User: A tryptophan sits on a helix at this site on a GIY-YIG nuclease family protein from Chloroflexota. How does the starting minibinder meet it?

Target: MPNFTPVHLGKWEPLFTDLVNGEGSELTEEGTWMLGDKPGLVCVFEDSEALYVEASTNIAKTLQCYIKGGAECDFRTLVGVIEMGASLKNAASRAKSGPLAQRISRRVEKFRYRVVPAPAKSLSQLADAFNVVADTRYAGPSAMANRALDALPQ

Starting binder: MTIKEELKKLLKEYPPKNGIDAKQTDAILDFYFPDEEIDEEDIPMFEYIMKMIIETIEEIRKRNQ

The two are predicted to dock like this:
């Protein structure tokens, strides 16, 4: 992505800046225990690259899903597809347990995260906007174009 | 009015160029913008976001020819 300023996010620019800047936290279950049952946005990083922004009704539970796995954890499915080369079907069905899930967990251990609490209304629309602005590896426009638009339902 | 309806109107006036047809435009809208209402104050932000998506995809398709 060319450099562009997040000024076009309007009132949401400070939230974006808080979410994507900084060193972040290690993705550990103990660290999530301090977060409480808050809605908000989660951003996952590798080094300085934003991988994924997700809207969450419960930030702690979303991060625990990233770490431990779960049926509702689209992030682990994306890790399986993008980082491990699995088909979407295999990644979706095998992200919870077994050899692929173990490989996903080892990969995820290298990631860091940041969170910003925010009211629940419109969070998924904001997460989508933030994935675009940061051109995240998993859900940004570059990823969309490279995974071929023809693969999406019509 | 939903964000999809607003963005569809925008794209009729300013259609994408180079390698993005109407089917692909609908897929982008469905992927990034679920069928939800938005606050009117956020409409300019989402119009900018859609422009960014289109321009990014056009640029990548041009490189990969």

Expert: The structures and outcomes here all come from computation, with nothing measured in an experiment. That tryptophan, target Trp12, hydrogen-bonds to binder Asp42 and lies against binder Met45. The same binder helix, the third, forms a salt bridge from Glu41 to target Lys11 and covers target Phe4, Ala129 and Val132. The second helix reaches target Met144.

User: What happens if binder proline 16 goes to valine and phenylalanine 31 to leucine?

Expert: The modelled interface deteriorates, so the starting design remains the reference, the best so far. On the second helix, Phe31 rests against target Met144, which the smaller leucine hardly reaches. The pose shifts, and binder Tyr32 loses its hydrogen bond to target Gly140. Loop position 16 has no steady contact, though removing a proline could matter indirectly.

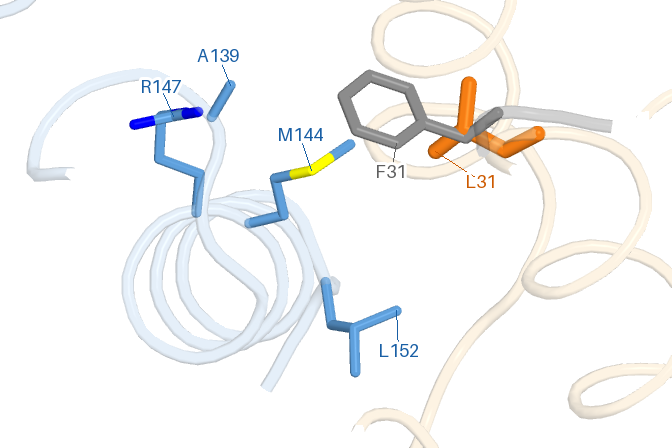
Phenylalanine 31 to leucine, with the old side chain gray, the new one orange, and target residues including Met144 and Arg147 blue. Throughout, dashed lines are the polar contacts of just the one model drawn; only those that persist from model to model count as bonds in the text.

User: What about tyrosine 32 to phenylalanine with isoleucine 49 to methionine?

Expert: The modelled interface improves greatly, and this variant becomes the reference. Binder residue 32 gives up hydrogen bonds to the backbone of target Ala139 and Gly140. In a shifted pose, it lies against target Met144 and Ala148 while its backbone bonds to target Gln125. On the third helix, Met49 keeps target Ala129 and Val132 and adds Phe4 and Asp128. A ring without a hydroxyl and a longer, flexible chain may fit this largely nonpolar surface better, but neither mutation is tested alone.

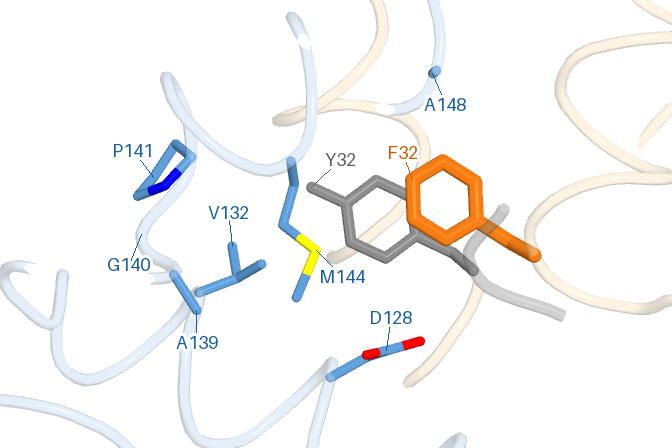
Tyrosine 32 to phenylalanine, near target Ala139, Gly140, Met144 and Ala148.

User: And glutamate 47 to leucine with tyrosine 48 to alanine?

Expert: The modelled interface holds level, and the reference stays. Binder position 47 makes no lasting contact either way. Alanine at 48 still meets target Phe4 and His8, suggesting that the ring is dispensable here.

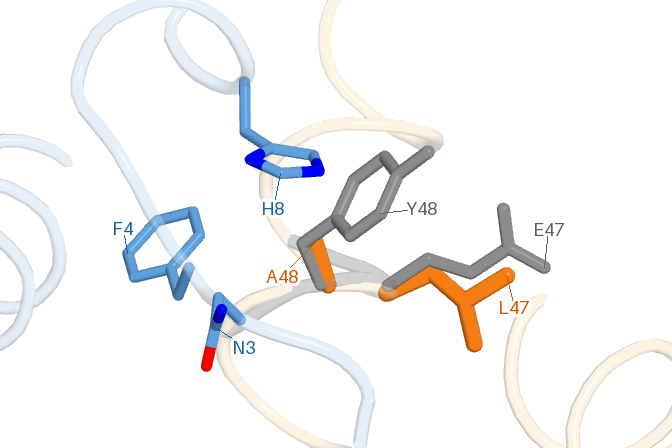
Tyrosine 48 to alanine and glutamate 47 to leucine, with target Phe4 and His8.

User: Suppose tyrosine 48 to alanine comes with glutamine 24 to glutamate and isoleucine 53 to valine.

Expert: That is expected to make little difference, so none is kept. Binder residue 24 still touches target Leu152, and residue 48 retains target Phe4 and His8. The shorter Val53 only grazes target Val132 and Ala145, whereas isoleucine sits against Val132 and Met144.

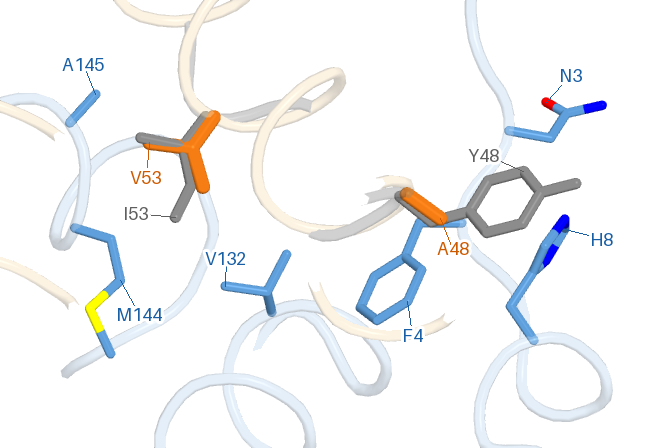
Tyrosine 48 to alanine and isoleucine 53 to valine, with target Phe4, His8, Val132 and Met144.

User: How about glutamine 24 to glutamate, lysine 51 to isoleucine and methionine 52 to alanine?

Expert: Together they are expected to help, and all three enter the reference. Binder Ile51 gains a nonpolar contact with target Met1, where lysine has no steady partner. Binder Ala52 largely withdraws from target Phe4, Val132 and Pro141, while Glu24 stays on target Leu152. The benefit could come from the new contact or from less crowding at 52.

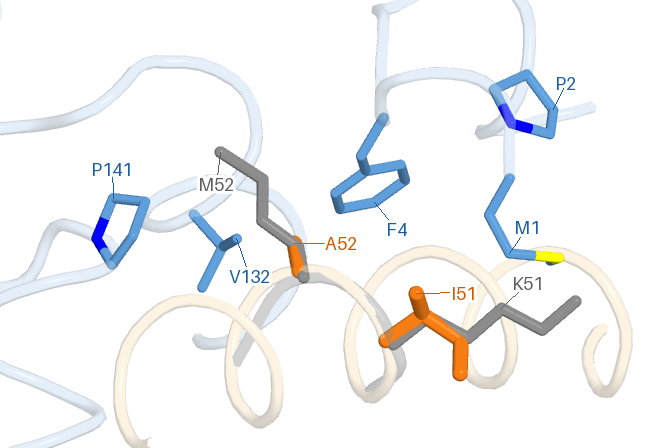
Methionine 52 to alanine and lysine 51 to isoleucine, with target Met1, Phe4 and Val132.

User: What do isoleucine 3 to serine and lysine 23 to glutamate do?

Expert: They leave the modelled interface about as good as before and are not kept. Neither position, on the binder's first and second helices, engages the target. Contacts elsewhere with target Ser122, Gln125 and Leu152 drop away without evident cost.

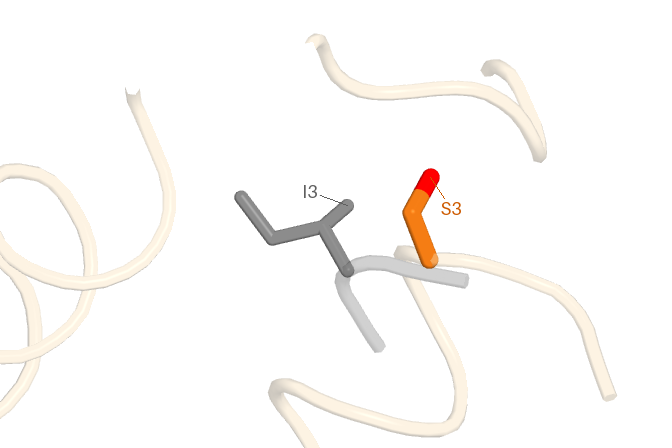
Isoleucine 3 to serine, with the old binder laid onto the new pose and no target residue close enough to draw.

User: And isoleucine 3 to serine with isoleucine 53 to valine?

Expert: No real change is expected, and the reference stands. Binder Ser3 makes no steady contact, while Val53 keeps target Met144 but loses Val132. Position 53 seems to tolerate a slightly smaller nonpolar side chain.

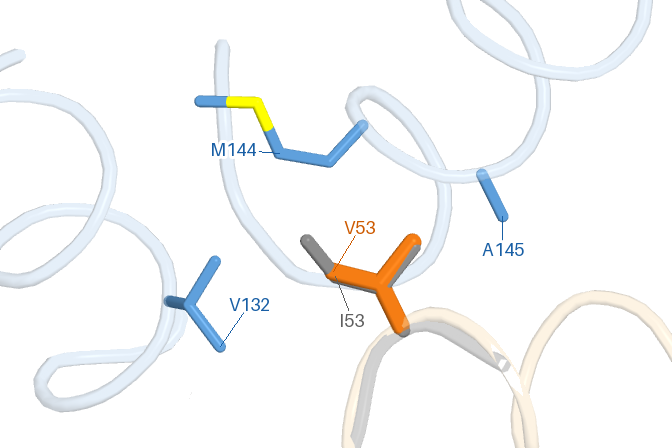
Isoleucine 53 to valine, beside target Val132, Met144 and Ala145.

User: What comes of phenylalanine 32 to tryptophan with alanine 52 to isoleucine?

Expert: The modelled interface deteriorates sharply. Binder Trp32 keeps target Met144 but trades Ala148 for Val132, which binder Ile52 also touches, along with target Asn3 and Phe4. The binder loop after residue 32 loses contacts with target Ser122 and Gln125. Added bulk at both positions may push that loop out of place.

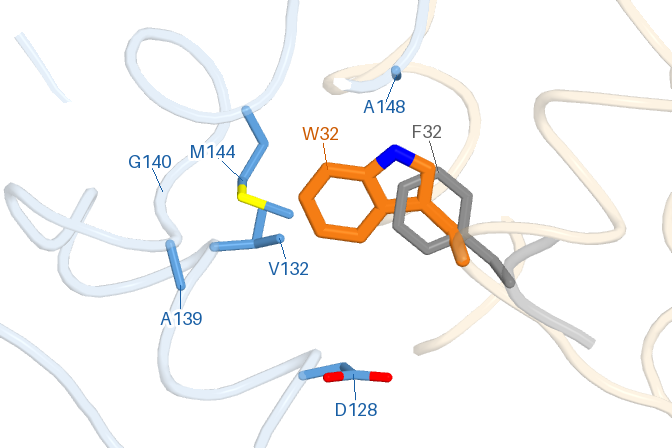
Phenylalanine 32 to tryptophan, among target Val132, Met144 and Ala148.

User: How does glutamate 24 to threonine fare with glutamate 37 to tyrosine?

Expert: The pair is expected to hurt badly. Binder Thr24 only brushes target Leu152, and loop residue 37 loses its backbone hydrogen bond to target Ser122. Both contacts also vanish harmlessly in an earlier variant, so they do not explain a loss this large.

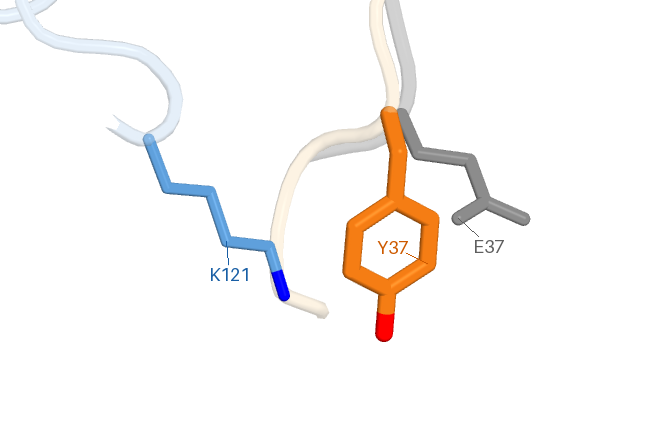
Glutamate 37 to tyrosine, near target Lys121.

User: What about phenylalanine 31 to glutamine and tyrosine 48 to lysine?

Expert: The modelled interface deteriorates greatly. In the reference, binder Phe31 covers target Arg147, Ala148 and Ala151; glutamine leaves that patch and just skims target Leu152. Binder Lys48 keeps target Phe4 and His8 but loses Pro2. A polar amide probably replaces the ring poorly, although the new charge at 48 may contribute.

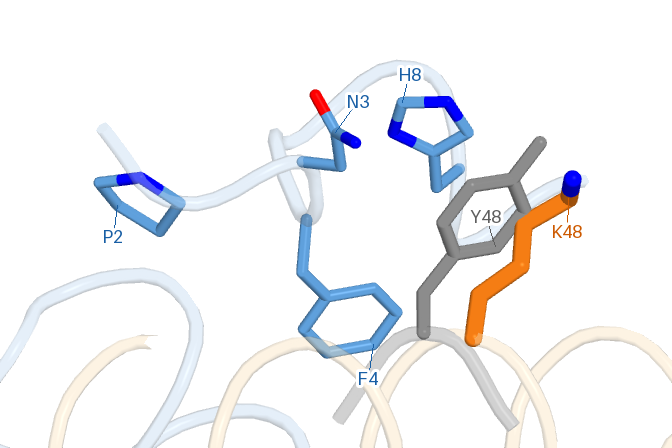
Tyrosine 48 to lysine, with target Pro2, Phe4 and His8.

User: And aspartate 42 to threonine with threonine 56 to valine?

Expert: These are expected to hurt severely, and the binder can no longer be placed reliably. In the reference, Asp42 hydrogen-bonds to target Trp12 and Thr56 rests on target Pro141 and Ala145. A carboxylate is a good partner for the indole NH, so its loss is a plausible cause, though not an isolated one.

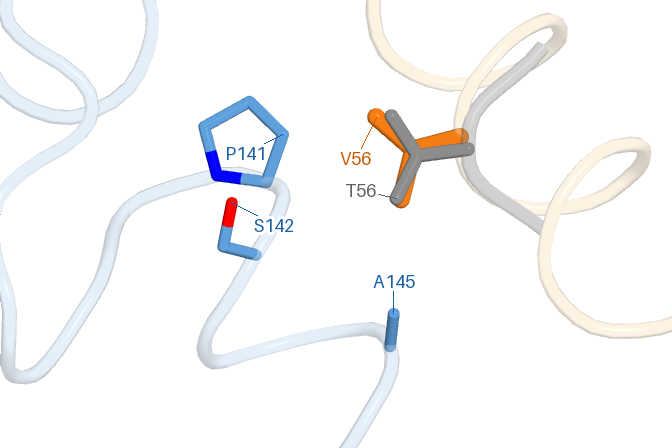
Threonine 56 to valine, with target Pro141, Ser142 and Ala145.

User: What if phenylalanine 31 to leucine joins tyrosine 48 to alanine and isoleucine 53 to valine?

Expert: The modelled interface deteriorates. Binder Leu31 holds target Arg147 and Ala148 but misses Ala151, while positions 48 and 53 lose target Pro2 and Val132, respectively. Those two mutations are tolerated earlier, which points toward the missing ring at 31.

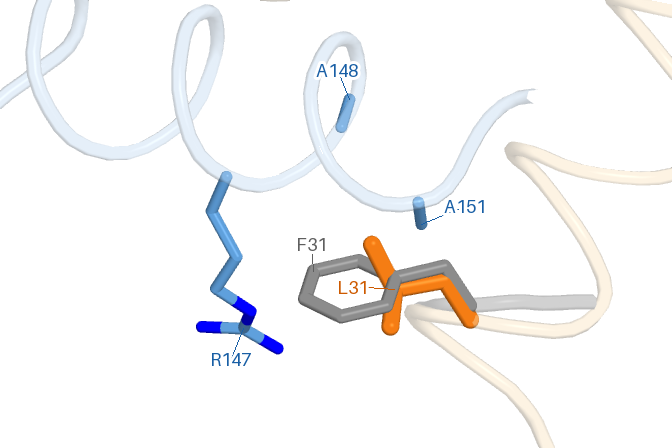
Phenylalanine 31 to leucine, beside target Arg147, Ala148 and Ala151.

User: How do threonine 56 to leucine and isoleucine 60 to tyrosine compare with the reference?

Expert: They are expected to hurt a great deal. Binder Leu56 still meets target Pro141 and Ala145. Tyr60 turns a glancing approach into contact with target Ser142 and Ala145, including a hydrogen bond to the serine. The contacts do not account for the result; perhaps this end of the helix has little room.

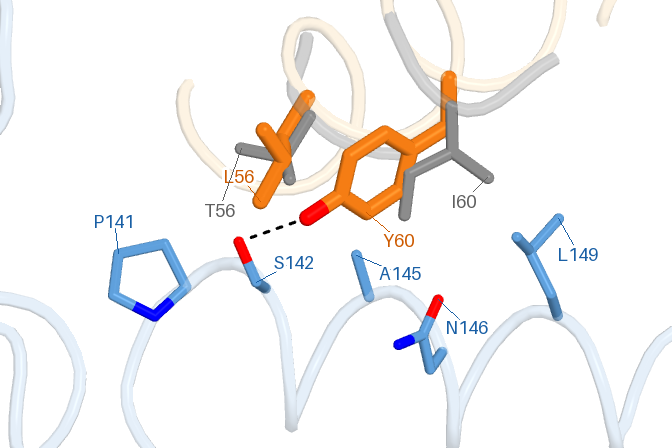
Threonine 56 to leucine and isoleucine 60 to tyrosine, with target Pro141, Ser142 and Ala145.

User: What follows from phenylalanine 32 to glutamine and phenylalanine 33 to histidine?

Expert: A steep deterioration of the modelled interface. The pose shifts, and binder Gln32 leaves target Met144 and Ala148 for hydrogen bonds with target Val53 and Asp128. Binder loop residue 33 moves from target Gln125 to Ser124. The new polar bonds apparently cannot replace the aromatic packing.

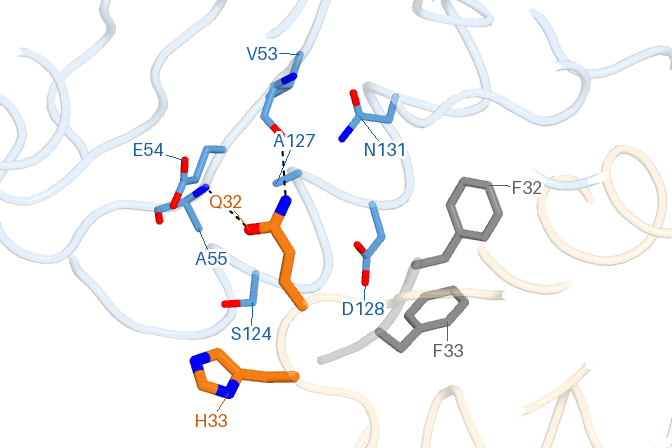
Phenylalanine 32 to glutamine and phenylalanine 33 to histidine, with the old binder laid onto the new pose near target Val53, Ser124 and Asp128.

User: And proline 34 to glutamate with glutamate 55 to aspartate?

Expert: This variant is expected to hurt. Binder positions 34 and 55 lose faint contacts with target Gln125 and Met1, respectively, and neighboring loop contacts rearrange. Proline may help hold that loop's shape, and aspartate generally suits a helix less well than glutamate.

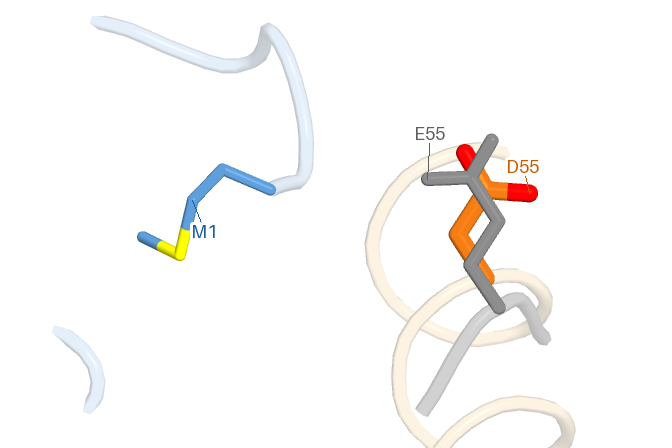
Glutamate 55 to aspartate, near target Met1.

User: What about aspartate 42 to asparagine, tyrosine 48 to tryptophan and isoleucine 53 to phenylalanine?

Expert: The modelled interface deteriorates drastically, leaving no trustworthy pose to read contacts from. The mutations remove the charge beside target Trp12 and enlarge side chains facing target Phe4 and Val132. Any of them could be responsible.

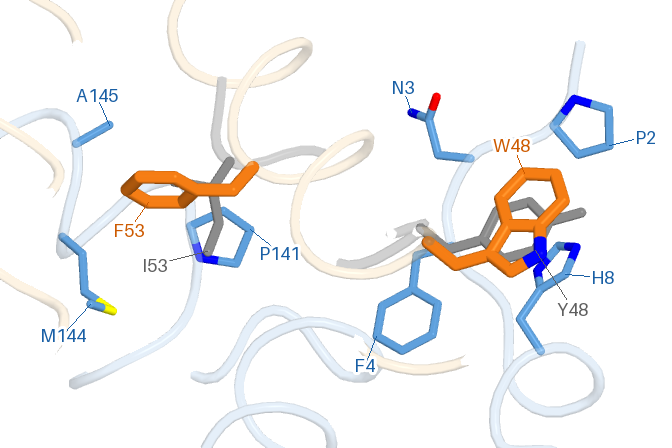
Tyrosine 48 to tryptophan and isoleucine 53 to phenylalanine, with target Phe4, His8 and Met144.

User: How about glutamate 24 to tyrosine, glutamate 41 to tryptophan and aspartate 42 to tyrosine?

Expert: They are expected to hurt greatly, and the binder's placement is again uncertain. Large aromatics replace the acids that meet target Leu152, Lys11 and Trp12, and tryptophan cannot form the salt bridge with lysine. Replacing binder Asp42 is common to the variants without a dependable pose, which suggests that it matters.

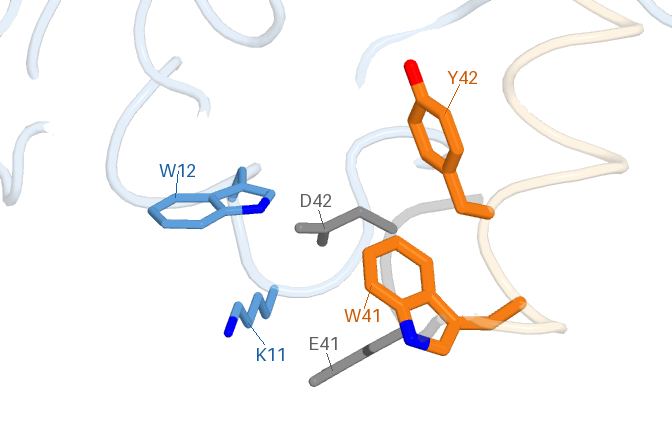
Glutamate 41 to tryptophan and aspartate 42 to tyrosine, laid onto the reference pose beside target Lys11 and Trp12.

User: And phenylalanine 31 to isoleucine, methionine 50 to lysine and isoleucine 60 to valine?

Expert: The modelled interface deteriorates by a wide margin. In a shifted pose, binder Ile31 leaves target Arg147, Ala148 and Ala151 for Met144, while binder Val60 settles on target Ala145, Asn146 and Leu149. Position 50 has no steady target contact, but lysine there might disturb the binder's own packing.

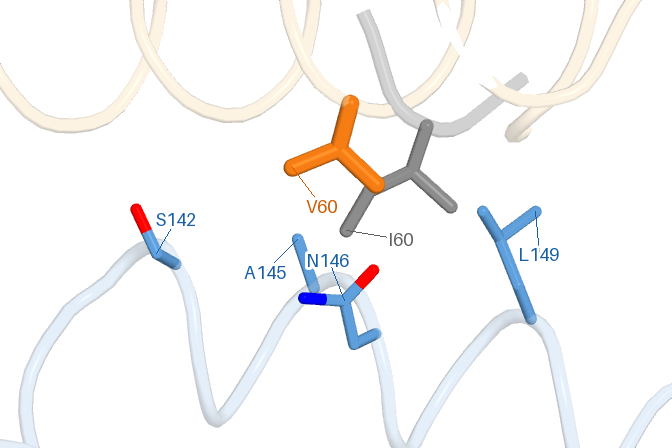
Isoleucine 60 to valine, with target Ala145, Asn146 and Leu149.

User: Which design is best overall?

Expert: The one carrying glutamine 24 to glutamate, tyrosine 32 to phenylalanine, isoleucine 49 to methionine, lysine 51 to isoleucine and methionine 52 to alanine. Its modelled interface improves greatly on the start and is predicted with confidence.

Final binder: MTIKEELKKLLKEYPPKNGIDAKETDAILDFFFPDEEIDEEDIPMFEYMMIAIIETIEEIRKRNQ

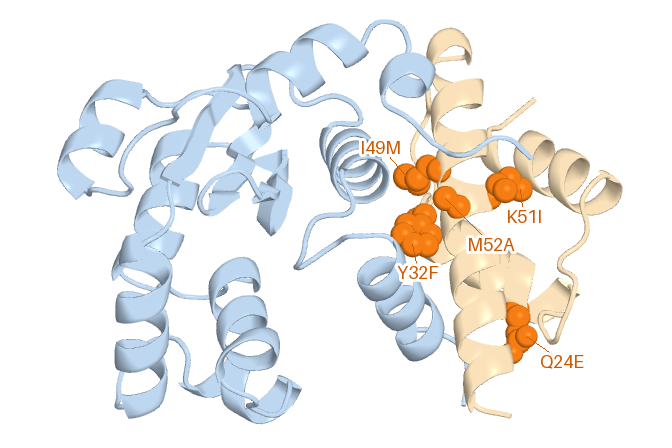
The whole final complex, target pale blue and binder pale orange, with side chains that differ from the start as orange spheres.

User: So what does this target want from a binder?

Expert: The predictions favor a nonpolar face with polar partners at its edge, though the evidence comes from combined mutations. On the binder's second helix, they favor phenylalanines at 31 and 32 against the target helix running from Met144 to Ala151. On the third, they favor flexible methionines at 45 and 49 over target Phe4 and Ala129, and isoleucine at 51 paired with a small residue at 52. Binder Glu41 and Asp42 supply acidic partners for target Lys11 and Trp12, while the preceding loop meets target Lys121, Ser122 and Gln125.

Alanine at binder position 48 and valine at 53 can be tolerated, without gain. The predictions disfavor aliphatic or polar replacements at 31, glutamine at 32, extra bulk at 32 and 52 or at 56 and 60, and combinations that give up the aspartate facing target Trp12.